The target is a hemerythrin-like domain-containing protein from a Gammaproteobacteria bacterium.

Target sequence: MSKYELPVLSASDMPRVAFESMNDTHFEELELINKLGASLLEGLQDKHFYDDISDKLSLWVEHTREHFANENQLMENCSFPALAVHSGEHQRVIEQLEKIQAQWLDQHQVEPLAEYVFNDWVAWFDQHVNTMDMMTAQYLSQVFPESET

Starting minibinder sequence: QSPSAEEIRLRDRLETLQGQLEQLKEFLDFIERALSGGDSESIERIARNLRKAIAKVQAQIEAVKRQL

Here is the predicted structure of the unmutated complex.
């Protein structure tokens, strides 16, 4: 039995928030993390996949920087009262991602990266979206109403 | 004596959890001020989620400390 199973995060398990552009961005991140997860599972058995892991990790980290920057901008545009705390959490996670990426590039140890992606990040994402993102999205939806169906 | 790879991993995890806890507590302070403004069931649900997240992270911190 595999220690890690795909998908890293299924679309049906992804928490949703009241501001749809945030949900769209979260879905894009889910797609990237699931592709990275697939490469990590192959890399556990075959060093041939290490370049693919590096490429997918870079795409995911780059997307996450833009994801957080866009959310921070939305919070700034509506004067969200907890901008400093929410953006501070974004900065903490970016620094964590940069450390994990540097460790991968230096050591090429698949297991620590897989543990972060399949376990630590998934737990953080679920917690973060259900708390800070949910309140932020509720605030944004009241200030910047999107077209409702 | 140099710390083992496992001890380094546990100390890194502890630092991560402590940072996460700090941010969650600050956000809860914000939510509690919003609740004092007489707000809705949706903000109360977010507050419950925050309190559960804080309790879970606190338990994880204690578990890591016991392994060190």
């Amino acid at each position: 039995m595999s220690k890690y199973e795909l998908p890293v995060l299924s679309a049906s398990d992804m928490p949703r928030v009241a501001f749809e552009s945030m949900n769209d961005t979260h879905f894009e991140e889910l797609e990237l993390i699931n592709k990275l997860g697939a490469s990590l599972l192959e890399g556990l058995q075959d060093k041939h996949f290490y370049d693919d892991i590096s490429d997918k990790l870079s795409l995911w980290v780059e997307h996450t920087r833009e994801h957080f920057a866009n959310e921070n901008q939305l919070m700034e545009n509506c004067s969200f009262p907890a901008l400093a705390v929410h953006s501070g959490e974004h900065q903490r996670v970016i620094e964590q991602l940069e450390k994990i990426q540097a460790q991968w590039l230096d050591q090429h140890q698949v297991e620590p990266l897989a543990e972060y992606v399949f376990n630590d990040w998934v737990a953080w994402f679920d917690q973060h979206v259900n708390t800070m993102d949910m309140m932020t999205a509720q605030y944004l939806s009241q200030v910047f109403p999107e077209s409702e169906t | 004596q140099s710390p083992s790879a496992e001890e380094i991993r546990l100390r890194d995890r502890l630092e991560t959890l402590q940072g996460q806890l700090e941010q969650l507590k600050e956000f809860l302070d914000f939510i509690e001020r919003a609740l004092s403004g007489g707000d809705s069931e949706s903000i109360e649900r977010i507050a419950r989620n925050l309190r559960k997240a804080i309790a879970k992270v606190q338990a994880q911190i204690e578990a890591v400390k016991r392994q060190l």

Every structure and outcome here is computed rather than measured, so effects on binding are at best informed guesses.

## Round 1: Position 53

What does Ala53Leu do in the binder's second helix? It is predicted to impair binding severely. Ala53 rests against the target's Gln127, whereas with leucine the binder cannot be placed reliably. There is probably too little room for a larger side chain, and the starting design remains the incumbent.

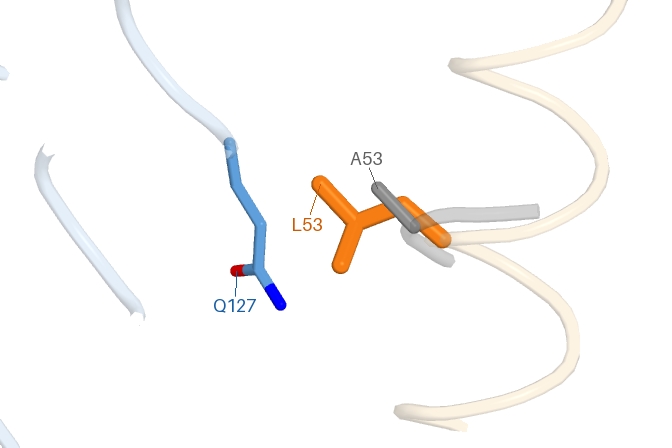
Ala53Leu beside target Gln127, with the old side chain gray, the new one orange and target residues blue. Here and below, any dashes link polar atoms that lie close in one sampled model; some don't hold up in repeat predictions, and the text doesn't count them.

## Round 2: Positions 27 and 42

How does Phe27Leu+Ser42Thr fare? Predicted affinity is much lower, and the pair is dropped. Phe27, in the first helix, spans the target's hydrophobic patch of Phe80, Ala82, Val85, Met132 and Met135; leucine no longer reaches Phe80 or Ala82. Thr42 touches target Gln138 without serine's hydrogen bond. Either change could contribute.

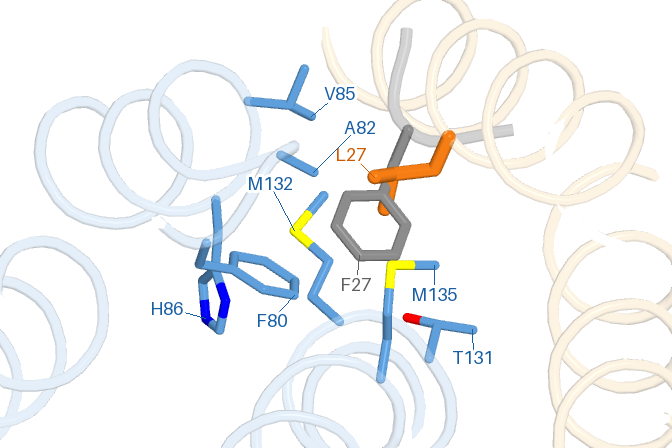
Phe27Leu among target Phe80, Ala82, Val85, Met132 and Met135.

## Round 3: Positions 26 and 43

What comes of Glu26Asp+Ile43Leu? The pair is expected to hurt and is discarded. Asp26 still meets target Val85, and Leu43 still meets target Met135, but the binder's Phe27 and Phe30 both lose target Phe80. Even conservative replacements may shift how neighboring rings sit.

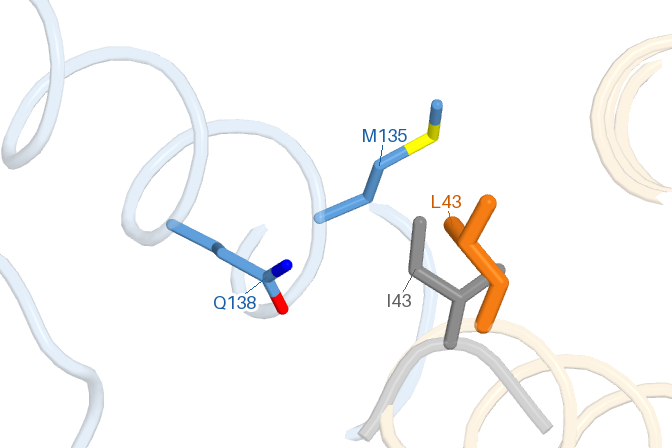
Ile43Leu near target Met135 and Gln138.

## Round 4: Positions 24 and 30

Does Leu24Phe+Phe30Ile make a difference? Predicted affinity is about level, so the incumbent stays. Phe24 leans on target Gln127 and Met132, which leucine only grazes. Ile30 keeps target Pro81 and Ala82 but gives up Phe80 and Met135, while binder Ile31 picks up Phe80. Gains and losses may cancel.

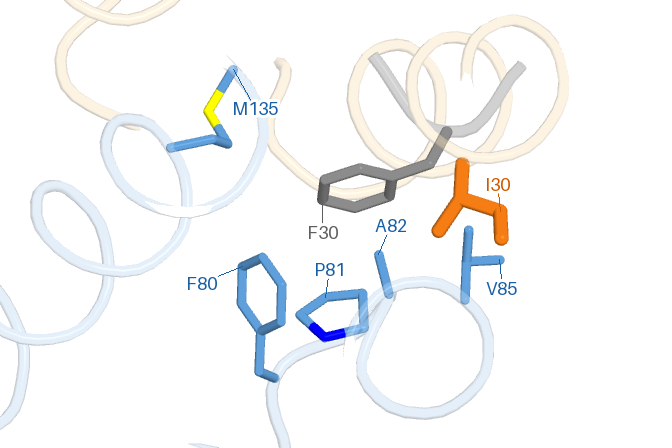
Phe30Ile near target Phe80, Pro81, Ala82 and Met135.

## Round 5: Positions 26 and 27

What about Glu26Asp+Phe27Leu? It is far inferior by the score and is dropped. The shorter Asp26 slips away from target Val85, and Leu27 again misses target Phe80 and Ala82. Both pairs containing Phe27Leu do very poorly, suggesting that the broad ring matters, though it is never replaced alone.

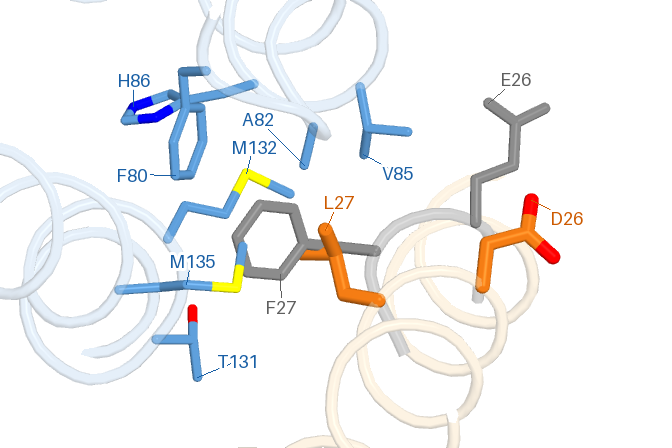
Phe27Leu+Glu26Asp facing target Phe80, Ala82, Val85, Met132 and Met135.

## Round 6: Positions 20 and 23

How does Gln20Lys+Gln23Leu affect the first helix? It is predicted to be harmful and is not kept. Gln20 lies against target Arg92; lysine hydrogen-bonds to target Gln127 but brings a positive charge close to that arginine. Leu23 touches target Val85 and Glu89 but cannot make glutamine's hydrogen bond to the Gly88 backbone. Repulsion and lost polar contact are both plausible causes.

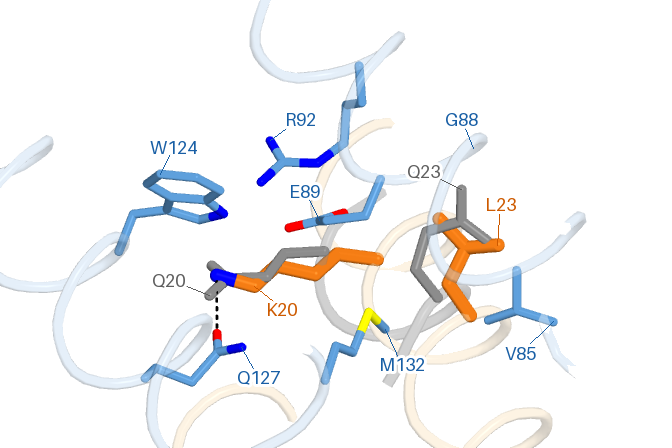
Gln20Lys+Gln23Leu near target Val85, Gly88, Glu89, Arg92 and Gln127.

## Round 7: Positions 16 and 56

What follows from Thr16Ala+Lys56Ser? The pair is predicted to improve binding and joins the incumbent. Ala16 keeps the backbone hydrogen bond to target Arg92, which needs no threonine side chain. In the second helix, Ser56 hydrogen-bonds to target Gln127, where lysine has no lasting contact. Smaller side chains may let the helices settle better, but neither replacement can take the credit alone.

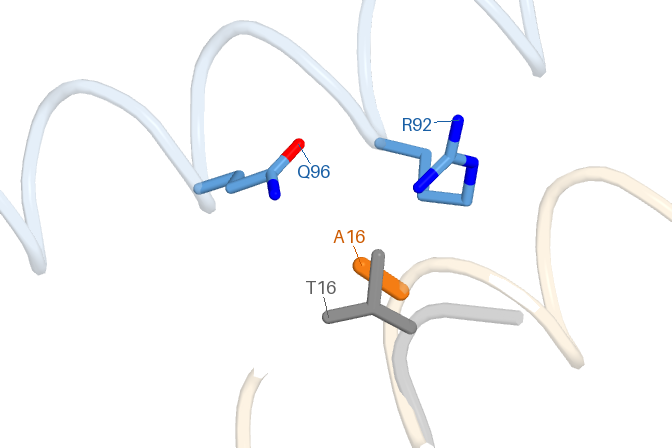
Thr16Ala near target Arg92 and Gln96.

## Round 8: Position 15

Does Glu15Asp matter? It is predicted to be harmless but no help, and the incumbent stands. Both acids carry the same charge, and neither engages the target consistently from this spot on the first helix.

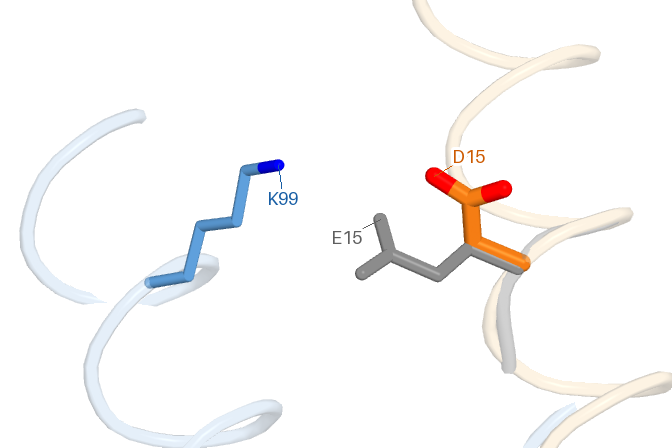
Glu15Asp with target Lys99.

## Round 9: Position 2

What is the effect of Ser2Pro? Predicted affinity hardly moves, so serine stays. Neither residue holds on to the target, and the binder's opening loop presumably accepts proline's rigidity more easily than a helix would.

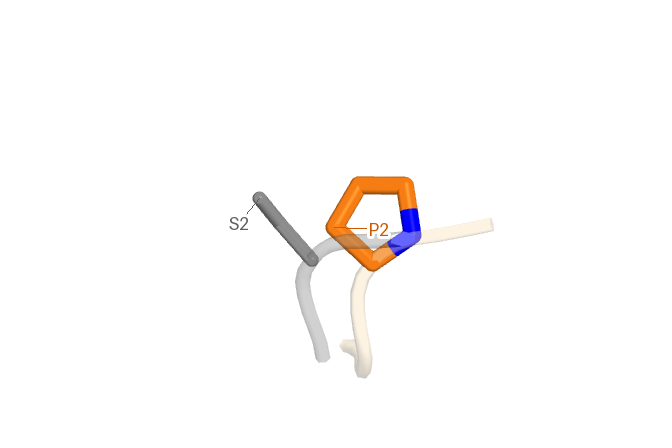
Ser2Pro, with no target residue close enough to draw.

## Round 10: Positions 12 and 57

Where does Asp12Tyr+Val57Leu lead? It is expected to hurt badly and is discarded. Asp12 forms a salt bridge with target Lys99 and a hydrogen bond with Gln103; uncharged tyrosine merely brushes Gln103. Leu57, like valine, only skims target Gln127. Losing the acid is a likely cause, but the bridge also disappears in round 4 without a net predicted cost, so added bulk may contribute.

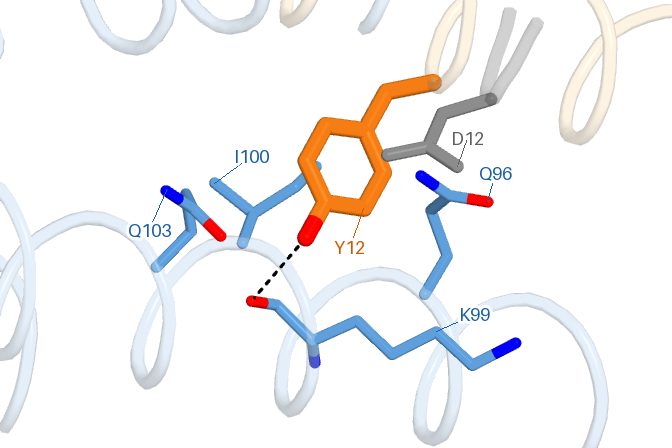
Asp12Tyr near target Gln96, Lys99, Ile100 and Gln103.

## Round 11: Positions 9 and 56

How does Arg9Met+Ser56Asp compare? It is even with the incumbent by the score and is not adopted. Met9 preserves arginine's contacts with target Pro112 and Glu115. Asp56 loses the hydrogen bond to target Gln127, while binder Arg13 gains a salt bridge to Glu115. Either the serine's bond is dispensable or something compensates for it.

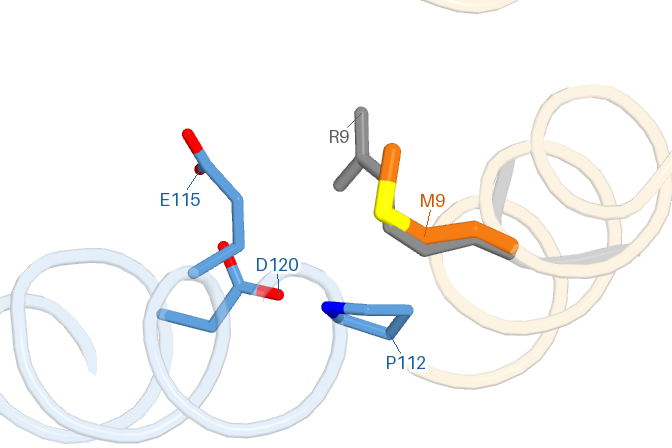
Arg9Met near target Pro112, Glu115 and Asp120.

## Round 12: Position 23

What does Gln23His bring? Predicted affinity is higher, and histidine enters the incumbent. Glutamine at this stage hydrogen-bonds to the backbone of target Val85 and touches Glu89. Histidine nestles against Val85, Gly88, Glu89 and Arg92 and hydrogen-bonds to Glu89, while binder Phe30 regains target Phe80. A flat, polar ring seems to suit this partly charged surface, where glycine leaves room for it.

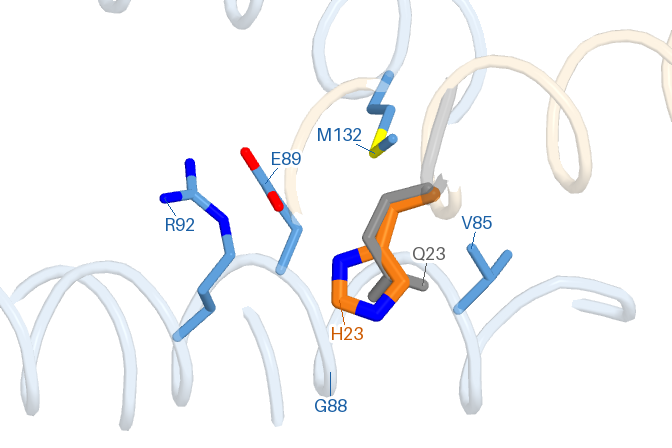
Gln23His against target Val85, Gly88, Glu89 and Arg92.

## Round 13: Positions 42 and 44

Does Ser42Val+Glu44Ala change anything? It is predicted to be neutral and is set aside. Val42 trades serine's hydrogen bond with target Gln138 for simple contact. Position 44, also in the second helix, has no regular partner on the target with either residue.

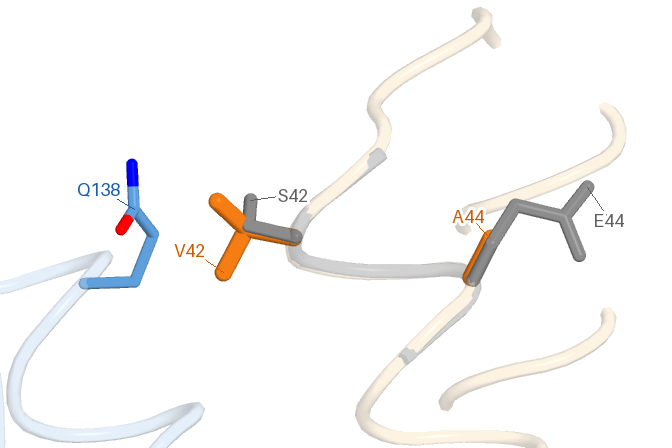
Ser42Val+Glu44Ala with target Gln138.

## Round 14: Position 42

And Ser42Val by itself? It too is expected neither to help nor to hurt, so serine remains. Valine again rests on target Gln138. That hydrogen bond thus appears replaceable, which points further toward Phe27Leu as the trouble in round 2.

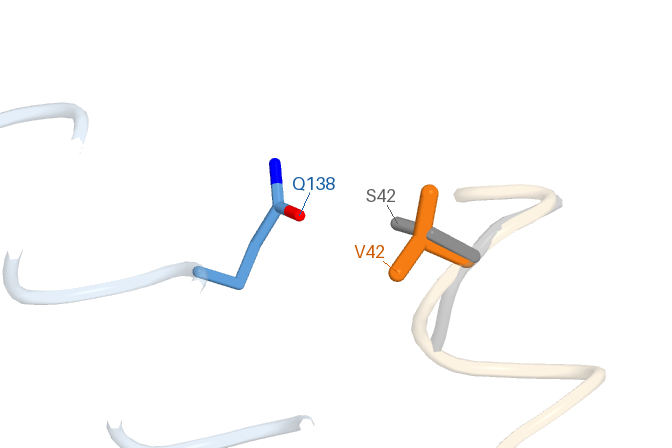
Ser42Val beside target Gln138.

## Round 15: Position 6

What happens with the charge reversal Glu6Arg? Predicted binding is essentially unchanged, and glutamate stays. Neither side chain, early in the first helix, keeps contact with the target. Binder Arg9 loses a hydrogen bond to target Gln109 at no evident cost.

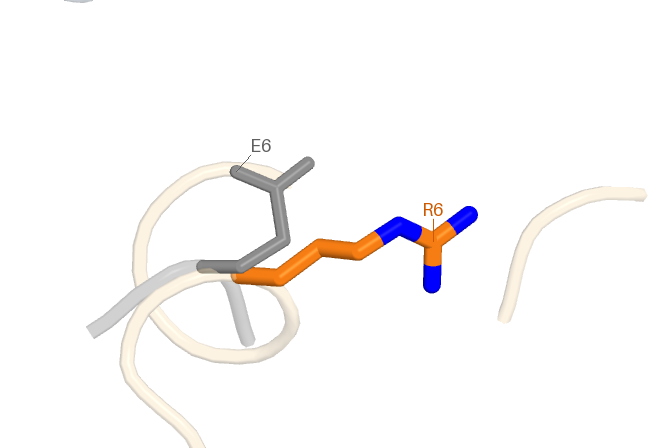
Glu6Arg, with no target residue within drawing range.

## Round 16: Position 40

How does Ser40Asn do in the loop between the binder's helices? It scores about the same and is not carried forward. Both small polar residues only graze target Gln138, so little seems to be at stake.

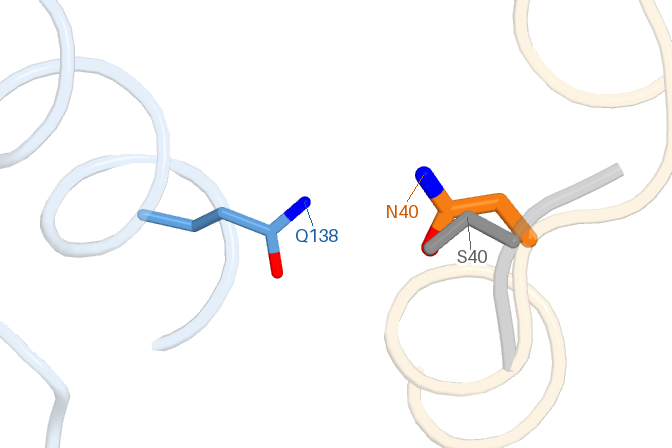
Ser40Asn near target Gln138.

## Round 17: Positions 31 and 46

What results from Ile31Val+Ile46Val? The pair is predicted to be harmless, without displacing the incumbent. Val31 still meets target Met135, and Val46 still covers target Thr131, Met134 and Met135. Each is one carbon smaller but remains branched and hydrophobic, apparently enough here.

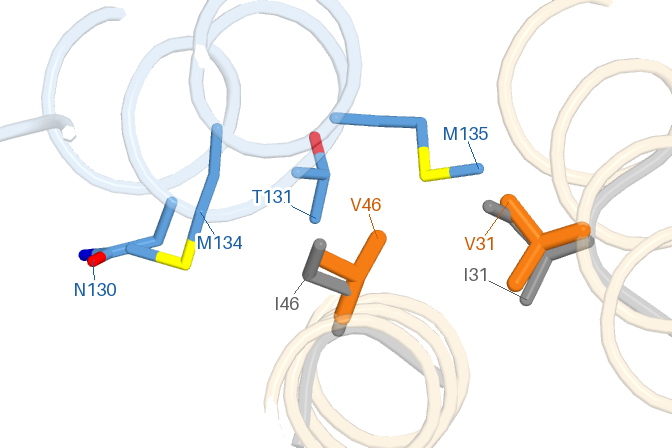
Ile31Val+Ile46Val near target Asn130, Thr131, Met134 and Met135.

## Round 18: Positions 9 and 31

Does Arg9Phe+Ile31Val shift the balance? Predicted affinity is similar, and the incumbent holds. Phe9 lies on target Pro112 but cannot make arginine's hydrogen bond to Gln109, and Val31 retains target Met135. As with methionine, nonpolar contact seems sufficient at position 9.

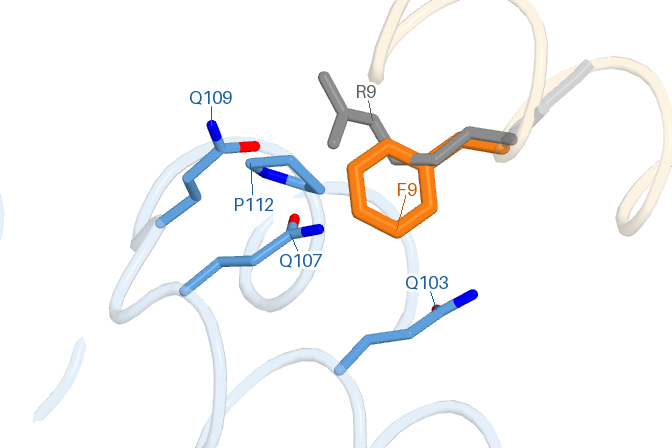
Arg9Phe near target Gln103, Gln107, Gln109 and Pro112.

## Round 19: Position 46

What does Ile46Ala do? It is predicted to impair binding, so isoleucine stays. Isoleucine sits against target Thr131, Met134 and Met135, whereas alanine makes only glancing contact with Asn130, Thr131 and Met135. Since valine is tolerated, alanine probably falls below the bulk needed to cover this surface.

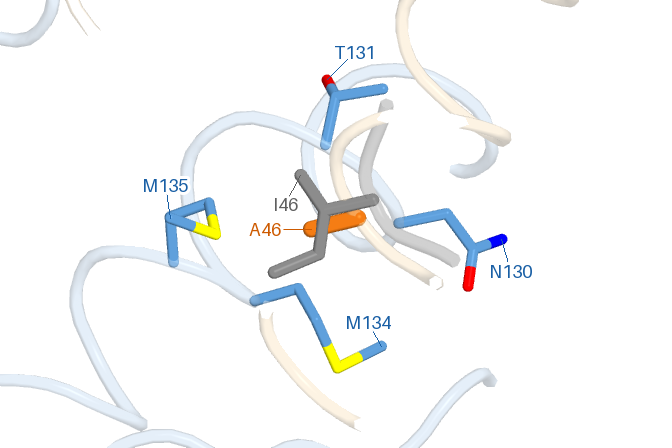
Ile46Ala facing target Asn130, Thr131, Met134 and Met135.

## What this target wants

The best design carries Thr16Ala+Gln23His+Lys56Ser, and its predicted affinity is much higher than that of the start.

Final sequence: QSPSAEEIRLRDRLEALQGQLEHLKEFLDFIERALSGGDSESIERIARNLRKAIASVQAQIEAVKRQL

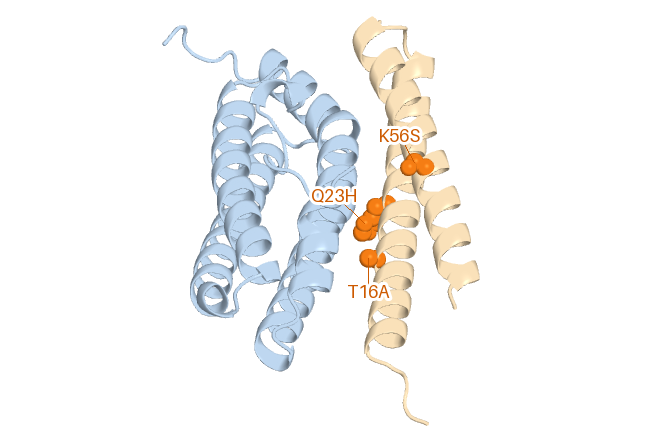
The final complex, with the target pale blue, the binder pale orange and side chains that differ from the start as orange spheres.

The predictions favor hydrophobic cover for the target's patch around Phe80, Val85 and Met135. Phenylalanine at binder position 27 appears central, supported by Phe30, Ile43, and isoleucine or valine at 31 and 46. On the polar stretch, they favor histidine at 23 against target Glu89 and probably an acid at 12 opposite target Lys99. Position 53 does best as alanine, and the small Ala16 and Ser56 are favored as a pair. Binder positions 2, 6, 9, 15, 40, 42 and 44 tolerate the replacements tried.

The predictions argue most clearly against leucine at 53 and alanine at 46. On evidence from paired replacements, they also discourage shrinking Phe27, putting tyrosine at 12, placing a positive charge beside target Arg92, and combining Asp26 with Leu43.